User: The target is a protein containing a sliding clamp C-terminal domain, possibly just one domain of it, and the binder is an 85-residue minibinder. Where do they meet?

Target: MKVSERTTNLLKNYANINQSLEFRAGKVLRTVSPLNTILASVEIEEDFPQTFPIYELGRFLGTLDLFNNPELDFTDNGVSITDDNHEATYRYCGSSSMFQTPPEKDITFPDAEINFELSQDQFRKTINAANTLGLPEVIVEGNGSDIQLVVSDTGNVSSDIFSTKVGATDKTFRMIFKTENLNKIMEGAYNVSLSSKRISHFTRRGDSLQYWIALEQNSTYEE

Starting binder: SRQEEFRRAAVRYFEQLREAQTAEEAAQTFYLLLRDAERAGIDEEVKETIREARRQIKAKPDLPGSALQERVALLVAQIETLLND

Backbone model:
């Protein structure tokens, strides 16, 4: 089989979430961070013929990048990678029990209290601001009128330097992300849902890419 | 029914888990949740998910309470999703 550029880019993103990946037979890629604070799921066009574990996903992708449009053949012990002039075998690791693997079922929470759209420009600018200023947190803040996305350090004197309006609400809340977790999701426009149970769901507009991200324990939601 | 009673008890366990301050407290609460699931005849997929959640918590006993509560939020959400199927 061949792997598209779209699928390669998704796998590069997954490598930032977990260095290891269990590929499942079929058309769905899932991963989970080692501490189970980020889950990801996406549907792809490729149909993987079998389930197999890769311990160093970045190294596997780097091996694929040495080839020109390679053909992949999945054996019991590894992947045979070939193009017109080159050949390699990349061996699976011994077992997926060596690393964290995700559940097969996507998380659902139909009664999320906070819902908004996040444009690609808003998301990119927010993450860029957080990284440039070295600020560890991004807050989804409701003030009874607006939903704002605020870059901050809650452990220091107020440093709310960047904010952008993402929606409207009649509720009061401060739902807190670690910047490091938001750095691990692909750029794009998203539909975003947050629950007072400190969980969030990001669905990328225009495709099936989804993330679930835990919020910090000091998050608050007022009825 | 036994399953309805379990689902009501599970809500209380989930609230306790979201506020757990130590891995020991969370692991004990997952144990009790699993015990009650077994007694109620809950699906094996749900029970295995609870068992796995407990194992993950026990593998990292020294996580600070804030990091623990982030892990627990997604673990509980996974279990709730299966129970509501």
């Amino acid at each position: 089989m061949k792997v598209s550029e779209r699928t390669t880019n998704l796998l590069k993103n997954y490598a930032n979430i977990n260095q290891s990946l269990e590929f499942r037979a079929g058309k769905v890629l899932r991963t989970v961070s080692p501490l189970n604070t980020i889950l990801a799921s996406v549907e792809i066009e490729e149909d993987f013929p079998q389930t197999f574990p890769i311990y160093e996903l970045g190294r596997f992708l780097g091996t694929l990048d040495l080839f020109n449009n390679p053909e992949l053949d999945f054996t019991d012990n590894g992947v045979s990678i070939t193009d017109d002039n080159h050949e390699a075998t990349y061996r699976y690791c011994g077992s997926s029990s060596m690393f964290q693997t995700p559940p097969e079922k996507d998380i659902t929470f139909p009664d999320a209290e906070i819902n908004f759209e996040l444009s690609q420009d808003q998301f990119r600018k927010t993450i860029n601001a957080a990284n440039t200023l070295g600020l560890p947190e991004v807050i989804v803040e409701g003030n009874g009128s607006d939903i704002q996305l605020v870059v901050s350090d809650t452990g220091n004197v107020s440093s709310d330097i960047f904010s952008t309006k993402v929606g409207a609400t009649d509720k009061t809340f401060r739902m807190i992300f670690k910047t490091e977790n938001l750095n691990k999701i692909m750029e794009g426009a998203y539909n975003v849902s947050l629950s007072s149970k400190r969980i969030s769901h990001f669905t990328r507009r225009g495709d099936s890419l989804q993330y679930w991200i835990a919020l910090e324990q000091n998050s608050t939601y007022e009825e | 029914s036994r399953q309805e009673e379990f689902r009501r008890a599970a809500v209380r366990y989930f609230e306790q888990l979201r506020e757990a301050q130590t891995a020991e407290e969370a692991a004990q609460t997952f144990y009790l949740l699993l015990r009650d699931a077994e007694r109620a005849g809950i699906d094996e997929e749900v029970k295995e998910t609870i068992r796995e959640a407990r194992r993950q918590i026990k593998a990292k006993p020294d996580l600070p309470g804030s990091a623990l509560q982030e892990r627990v939020a997604l673990l509980v959400a996974q279990i709730e999703t299966l129970l509501n199927d």

Model: Mainly where the binder's fourth helix crosses a hydrophobic patch formed by the target's Ile38, Leu39, Ile107, Ile199, Trp212 and Ala214, bordered by loops and charged residues. All structures and binding outcomes here are computed, not measured. Each step edits the working design, the best so far, and is compared with it.

User: Say we put Leu82Ala into the binder. Gain, loss or no real change?

Model: No real change in predicted binding. Leu82, late in helix 4, rests against the target's Lys105, while alanine makes no lasting contact. That packing seems dispensable, though the working design keeps leucine.

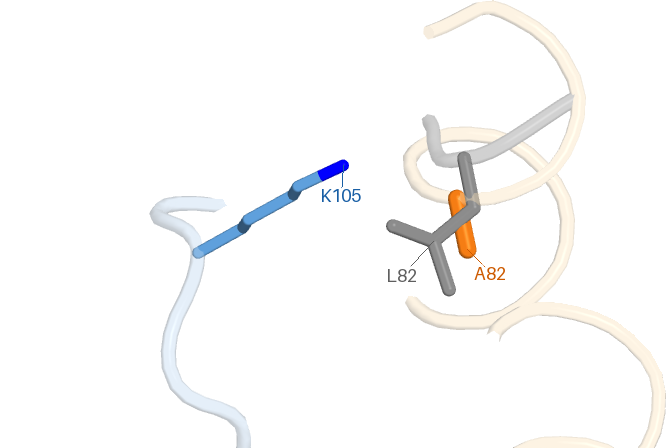
Leu82Ala beside the target's Lys105, with the old side chain gray, the new one orange and target residues blue. Dashes in these pictures mark polar contacts in a single prediction; the text goes by what most predictions agree on, which may be fewer bonds.

User: After Glu52Arg, does binding go down?

Model: No, it is predicted to go up, and Arg52 joins the working design. In helix 3, Glu52 only grazes the target's Gln100, and arginine finds no steady partner at this step. The binder's Gln78 also loses its hydrogen bond to the target's Asn36. These contacts don't explain the gain.

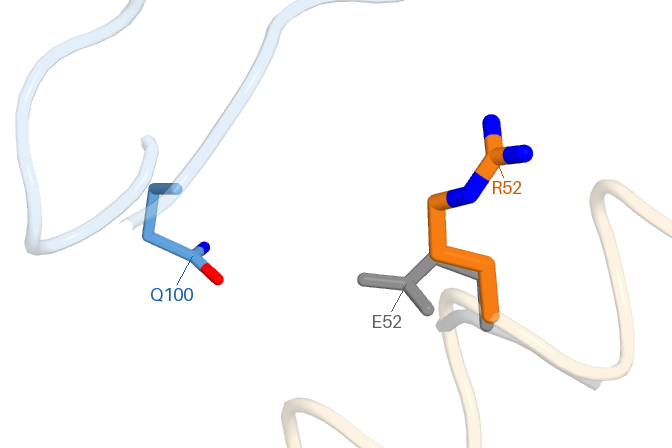
Glu52Arg with the target's Gln100.

User: Is Ala77Leu an upgrade over the working design?

Model: No, it's a predicted downgrade, so alanine stays. Both side chains touch the target's Ile107 and Ile199 from helix 4. With leucine, however, the binder's Leu74 loses the target's Trp212, and its Gln78 loses Ile107. The extra bulk probably unseats its neighbours.

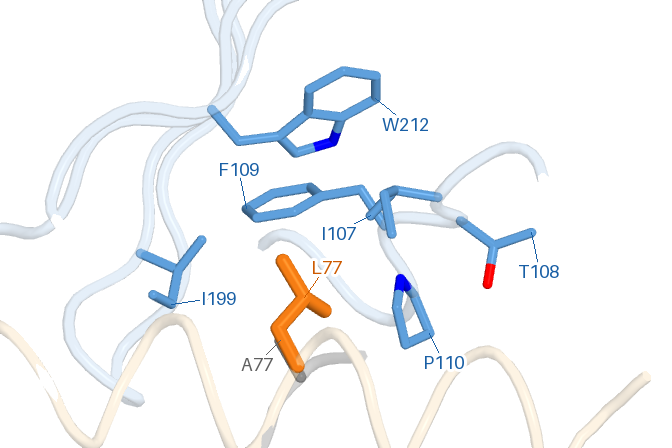
Ala77Leu with the target's Ile107, Ile199 and Trp212.

User: Should I prioritize Ala73Trp when choosing binders to make?

Model: No, predicted binding falls sharply. Ala73, in helix 4, lightly brushes the target's Lys197, Arg198, Ile199 and Ala214. Tryptophan presses against Arg198 and Leu215 through Gln217, but the binder's Arg18 loses its backbone hydrogen bond to Arg198, and its Leu74 loses Trp212. The ring seems too large for the gap, and alanine remains.

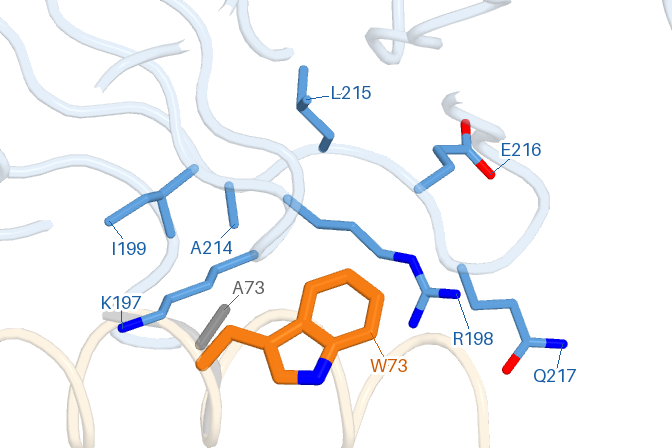
Ala73Trp with the target's Arg198, Leu215, Glu216 and Gln217.

User: Suppose we introduce Gln78Met. Gain, loss or neither?

Model: A predicted gain, so Met78 is carried forward. Gln78, in helix 4, lies against the target's Leu39, Pro103 and Ile107; methionine trades Leu39 for Lys105. A flexible, nonpolar chain plausibly suits this greasy surface better than an amide. Meanwhile, the target's Arg198 swaps a salt bridge with the binder's Glu19 for a hydrogen bond with its Gln69.

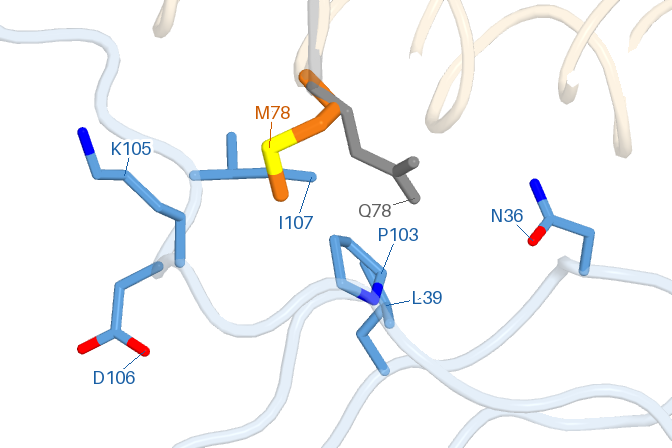
Gln78Met with the target's Leu39, Pro103, Lys105 and Ile107.

User: Does binding drop with Leu74Thr?

Model: Yes, steeply in the prediction, so leucine stays. Leu74 reaches from helix 4 into the target's hydrophobic patch and touches the adjacent Thr37. Threonine hydrogen-bonds to the target's Asn36 backbone but loses Ile38, Ile107, Trp212 and Ala214. A short, polar side chain probably leaves the patch underfilled.

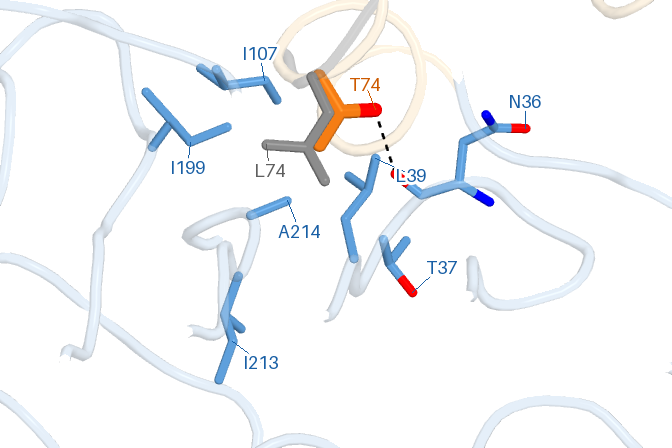
Leu74Thr with the target's Asn36, Thr37, Leu39, Ile107, Ile199 and Ala214.

User: Would Gln56Phe improve on the working design?

Model: Yes, it's a predicted upgrade, and Phe56 is kept. Gln56, in helix 3, touches and hydrogen-bonds to the target's Gln100. Phenylalanine gives up the bond but still contacts Gln100, and also covers the target's Leu35 and Asn36. The broader packing apparently outweighs the polar link.

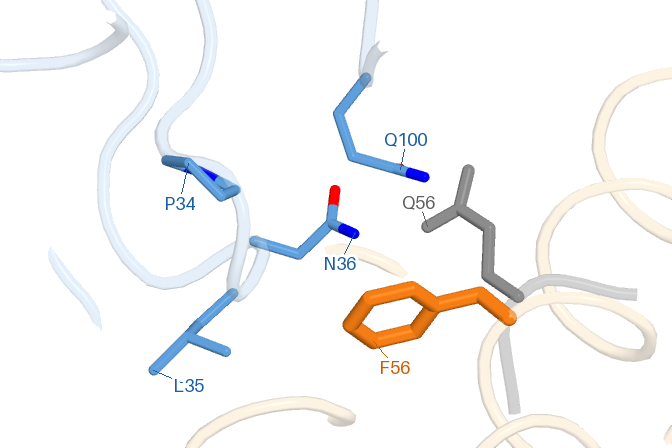
Gln56Phe with the target's Leu35, Asn36 and Gln100.

User: Does Glu70Pro deserve priority?

Model: No, modelled binding falls a long way, and the edit is dropped. Glu70, in helix 4, touches the target's Thr37 and forms a salt bridge with Lys178, close to the like-charged Glu216. Proline only skims Ala214 through Glu216. The binder shifts on the target, and its Arg18 loses Lys197 and Arg198. Lacking a backbone NH, proline may distort the helix.

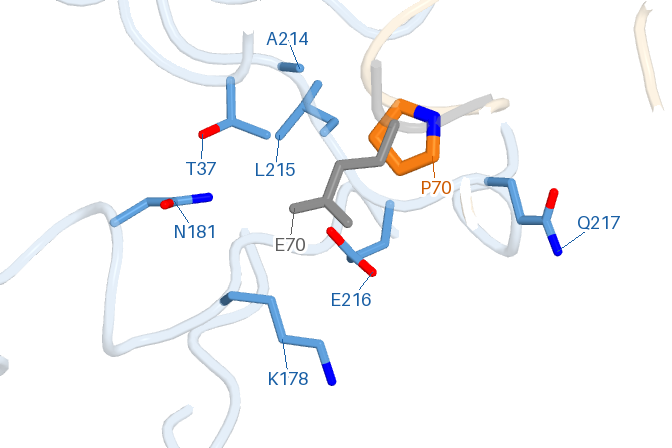
Glu70Pro with the target's Thr37, Lys178, Ala214 and Glu216.

User: Say we make Asp85Asn. Does binding rise, fall or hold?

Model: It is predicted to hold, and Asp85 stays. This terminal residue trades its salt bridge with the target's Lys105 for a hydrogen bond to the Asp106 backbone. The binder's Asp43 pairs with Lys105 instead, perhaps compensating. A hydrogen bond that the binder's Arg52 makes to the target's Thr101 backbone in the working design disappears.

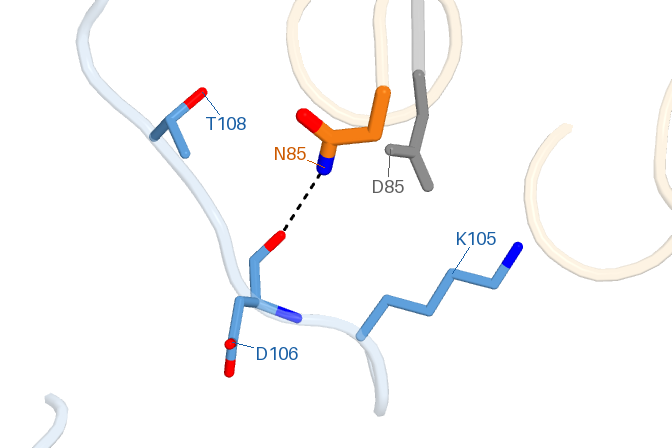
Asp85Asn with the target's Lys105 and Asp106.

User: Is binding weaker after Glu45Asp?

Model: No, it stays level in the prediction. Glu45, in helix 3, hardly reaches the target's Lys105, and the shorter aspartate has no steady contact. There seems to be little to lose, and the working design is unchanged.

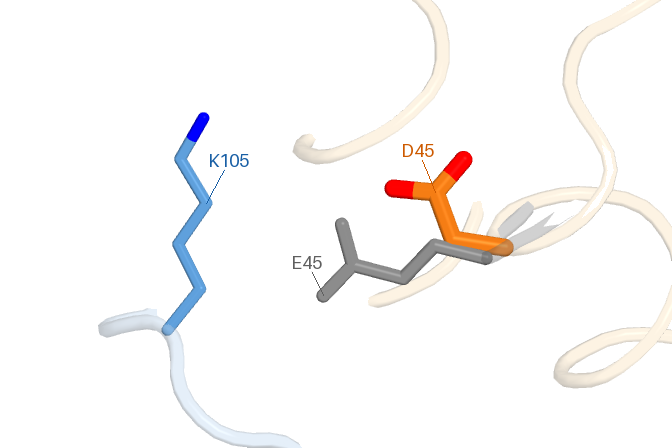
Glu45Asp with the target's Lys105.

User: Is Gly65Leu an upgrade?

Model: No, it's a predicted sideways move, so glycine remains. Near the start of helix 4, either residue merely grazes the target's Gln217. Contacts come and go elsewhere, but the added hydrophobic surface finds little to cover.

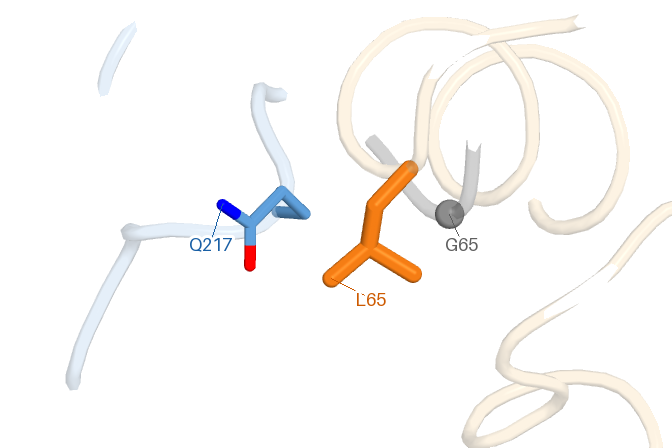
Gly65Leu with the target's Gln217.

User: Should Ala77Ile be high on my list?

Model: No, predicted binding falls, and alanine stays. Isoleucine touches the same target residues, Ile107 and Ile199, while the binder's Leu74 loses the target's Ile213 and Ala214. Both isoleucine and leucine here disturb Leu74, suggesting that a small residue lets the helix sit close.

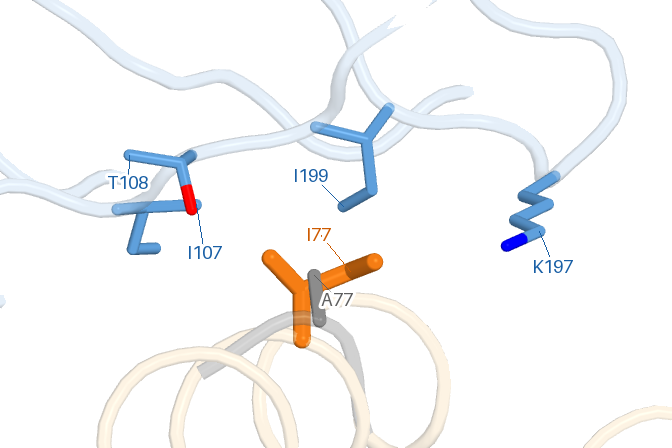
Ala77Ile with the target's Ile107 and Ile199.

User: With Glu70Tyr, is there a gain, a loss or no real change?

Model: No real change is predicted, so Glu70 remains. Tyrosine gives up the salt bridge but still touches the target's Thr37 and Lys178, spreads over Ala214 through Glu216, and hydrogen-bonds to Asn181. The salt bridge looks replaceable, perhaps because Glu216 repels the glutamate that forms it.

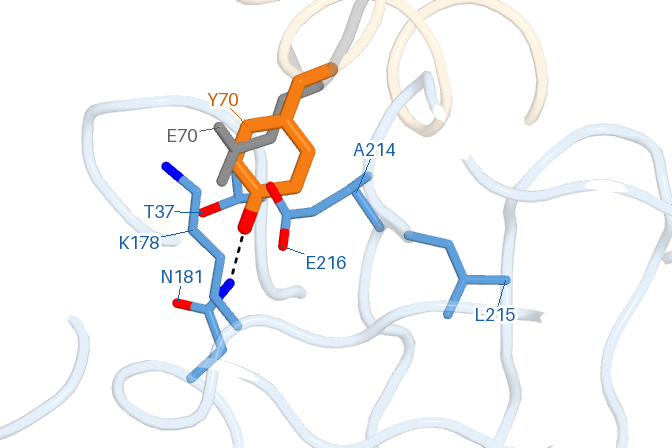
Glu70Tyr with the target's Thr37, Lys178, Asn181 and Glu216.

User: Does Glu70His lower binding?

Model: No, modelled binding holds steady, and the edit isn't adopted. Histidine lies against the target's Thr37, Lys178, Ala214 and Leu215, with a hydrogen bond to the Ala214 backbone. Again, losing the salt bridge has no evident net cost.

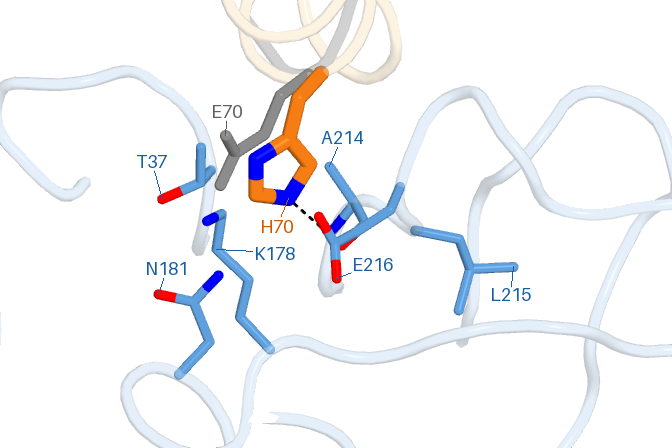
Glu70His with the target's Thr37, Lys178, Ala214 and Leu215.

User: Does Leu75Phe beat the working design?

Model: No, they are predicted to be about even, so leucine stays. Either side chain rests on the target's Asn36 from helix 4. The ring seems to fit, but it reaches no new partner.

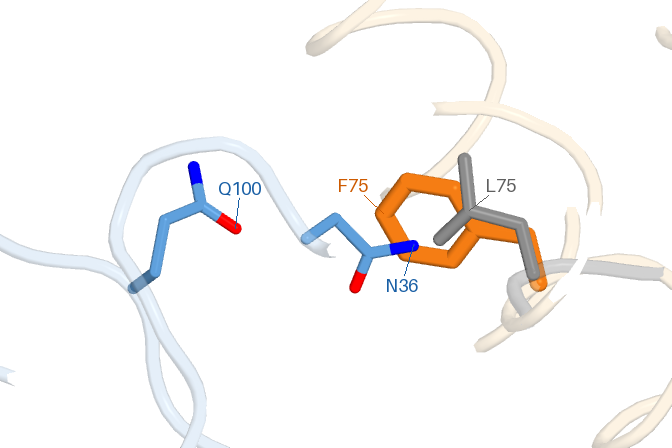
Leu75Phe with the target's Asn36 and Gln100.

User: Should I prioritize Arg71Phe?

Model: No, binding is expected to fall, and arginine is retained. Arg71, in helix 4, lies against the target's Leu35. Phenylalanine contacts Asn36 instead, with a backbone hydrogen bond, while the binder's Phe56 and Leu75 both lose Asn36. Giving up Leu35 may be the cost.

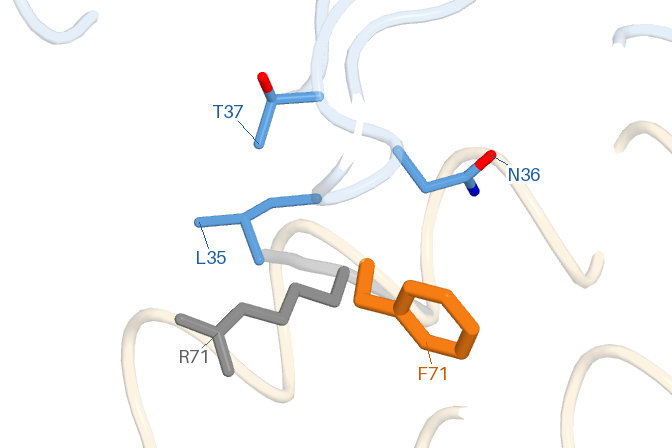
Arg71Phe with the target's Leu35, Asn36 and Thr37.

User: Say we try Arg71Val. Gain, loss or neither?

Model: A predicted loss, so Arg71 stays. Valine scarcely reaches the target's Leu35 and Asn36, and the binder's Leu74 loses the target's Trp212 and Ile213. Both replacements give up firm contact with Leu35, so arginine's long, flexible chain may matter here.

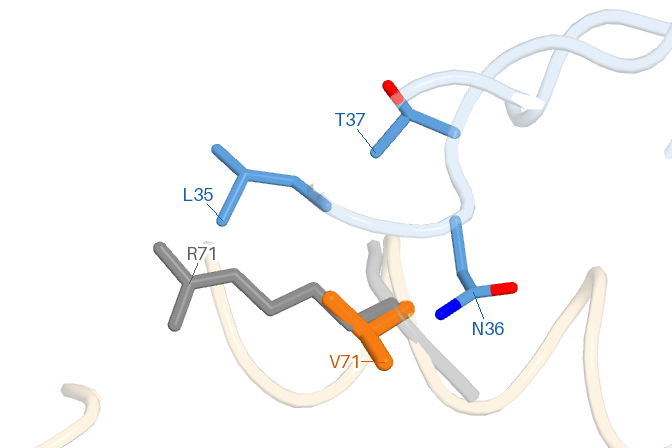
Arg71Val with the target's Leu35, Asn36 and Thr37.

User: After Glu70Val, does binding go down?

Model: No, it is predicted to stay level, and glutamate remains. Valine loses the target's Thr37 and Lys178 and touches Ala214 and Glu216 instead. Since valine, tyrosine and histidine are all tolerated, proline's penalty probably comes from its backbone effect rather than the missing salt bridge.

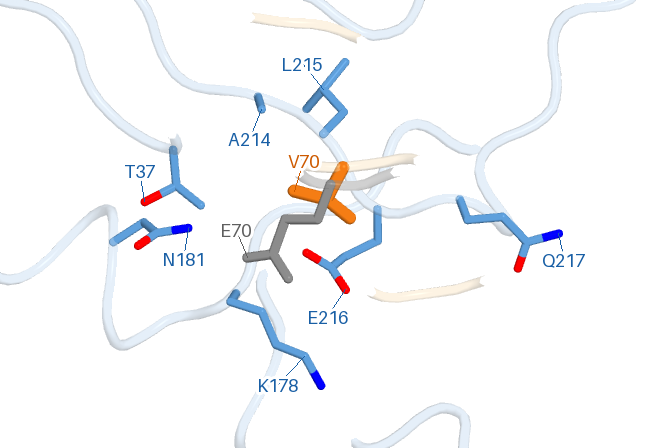
Glu70Val with the target's Thr37, Lys178, Ala214 and Glu216.

User: Which design is best overall?

Model: The one carrying Glu52Arg, Gln78Met and Gln56Phe. It is predicted to bind far better than the starting design, with a confidently modelled interface.

Final binder: SRQEEFRRAAVRYFEQLREAQTAEEAAQTFYLLLRDAERAGIDEEVKETIRRARRFIKAKPDLPGSALQERVALLVAMIETLLND

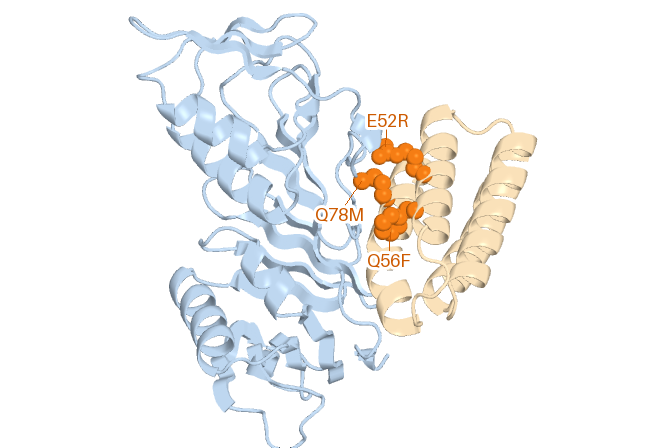
The final complex, with the target pale blue, the binder pale orange and side chains that differ from the start as orange spheres.

User: What does this target want from a binder?

Model: The predictions favor a closely seated helix 4, with leucine at binder position 74 filling the target's hydrophobic patch, alanines at 73 and 77, and methionine at 78 against the target's Pro103 and Ile107. Around the target's Leu35 loop, they favor phenylalanine at binder position 56 and arginine at 71. Arginine is also preferred at 52, where it hydrogen-bonds to the target's Thr101 in the final model, although that bond isn't established as the cause of its gain.

Binder positions 45, 65, 75, 82 and 85 tolerate the edits tried, and 70 accepts varied side chains. The predictions argue against proline at 70, bulk at 73 or 77, a short polar residue at 74, and replacements at 71 that lose the target's Leu35.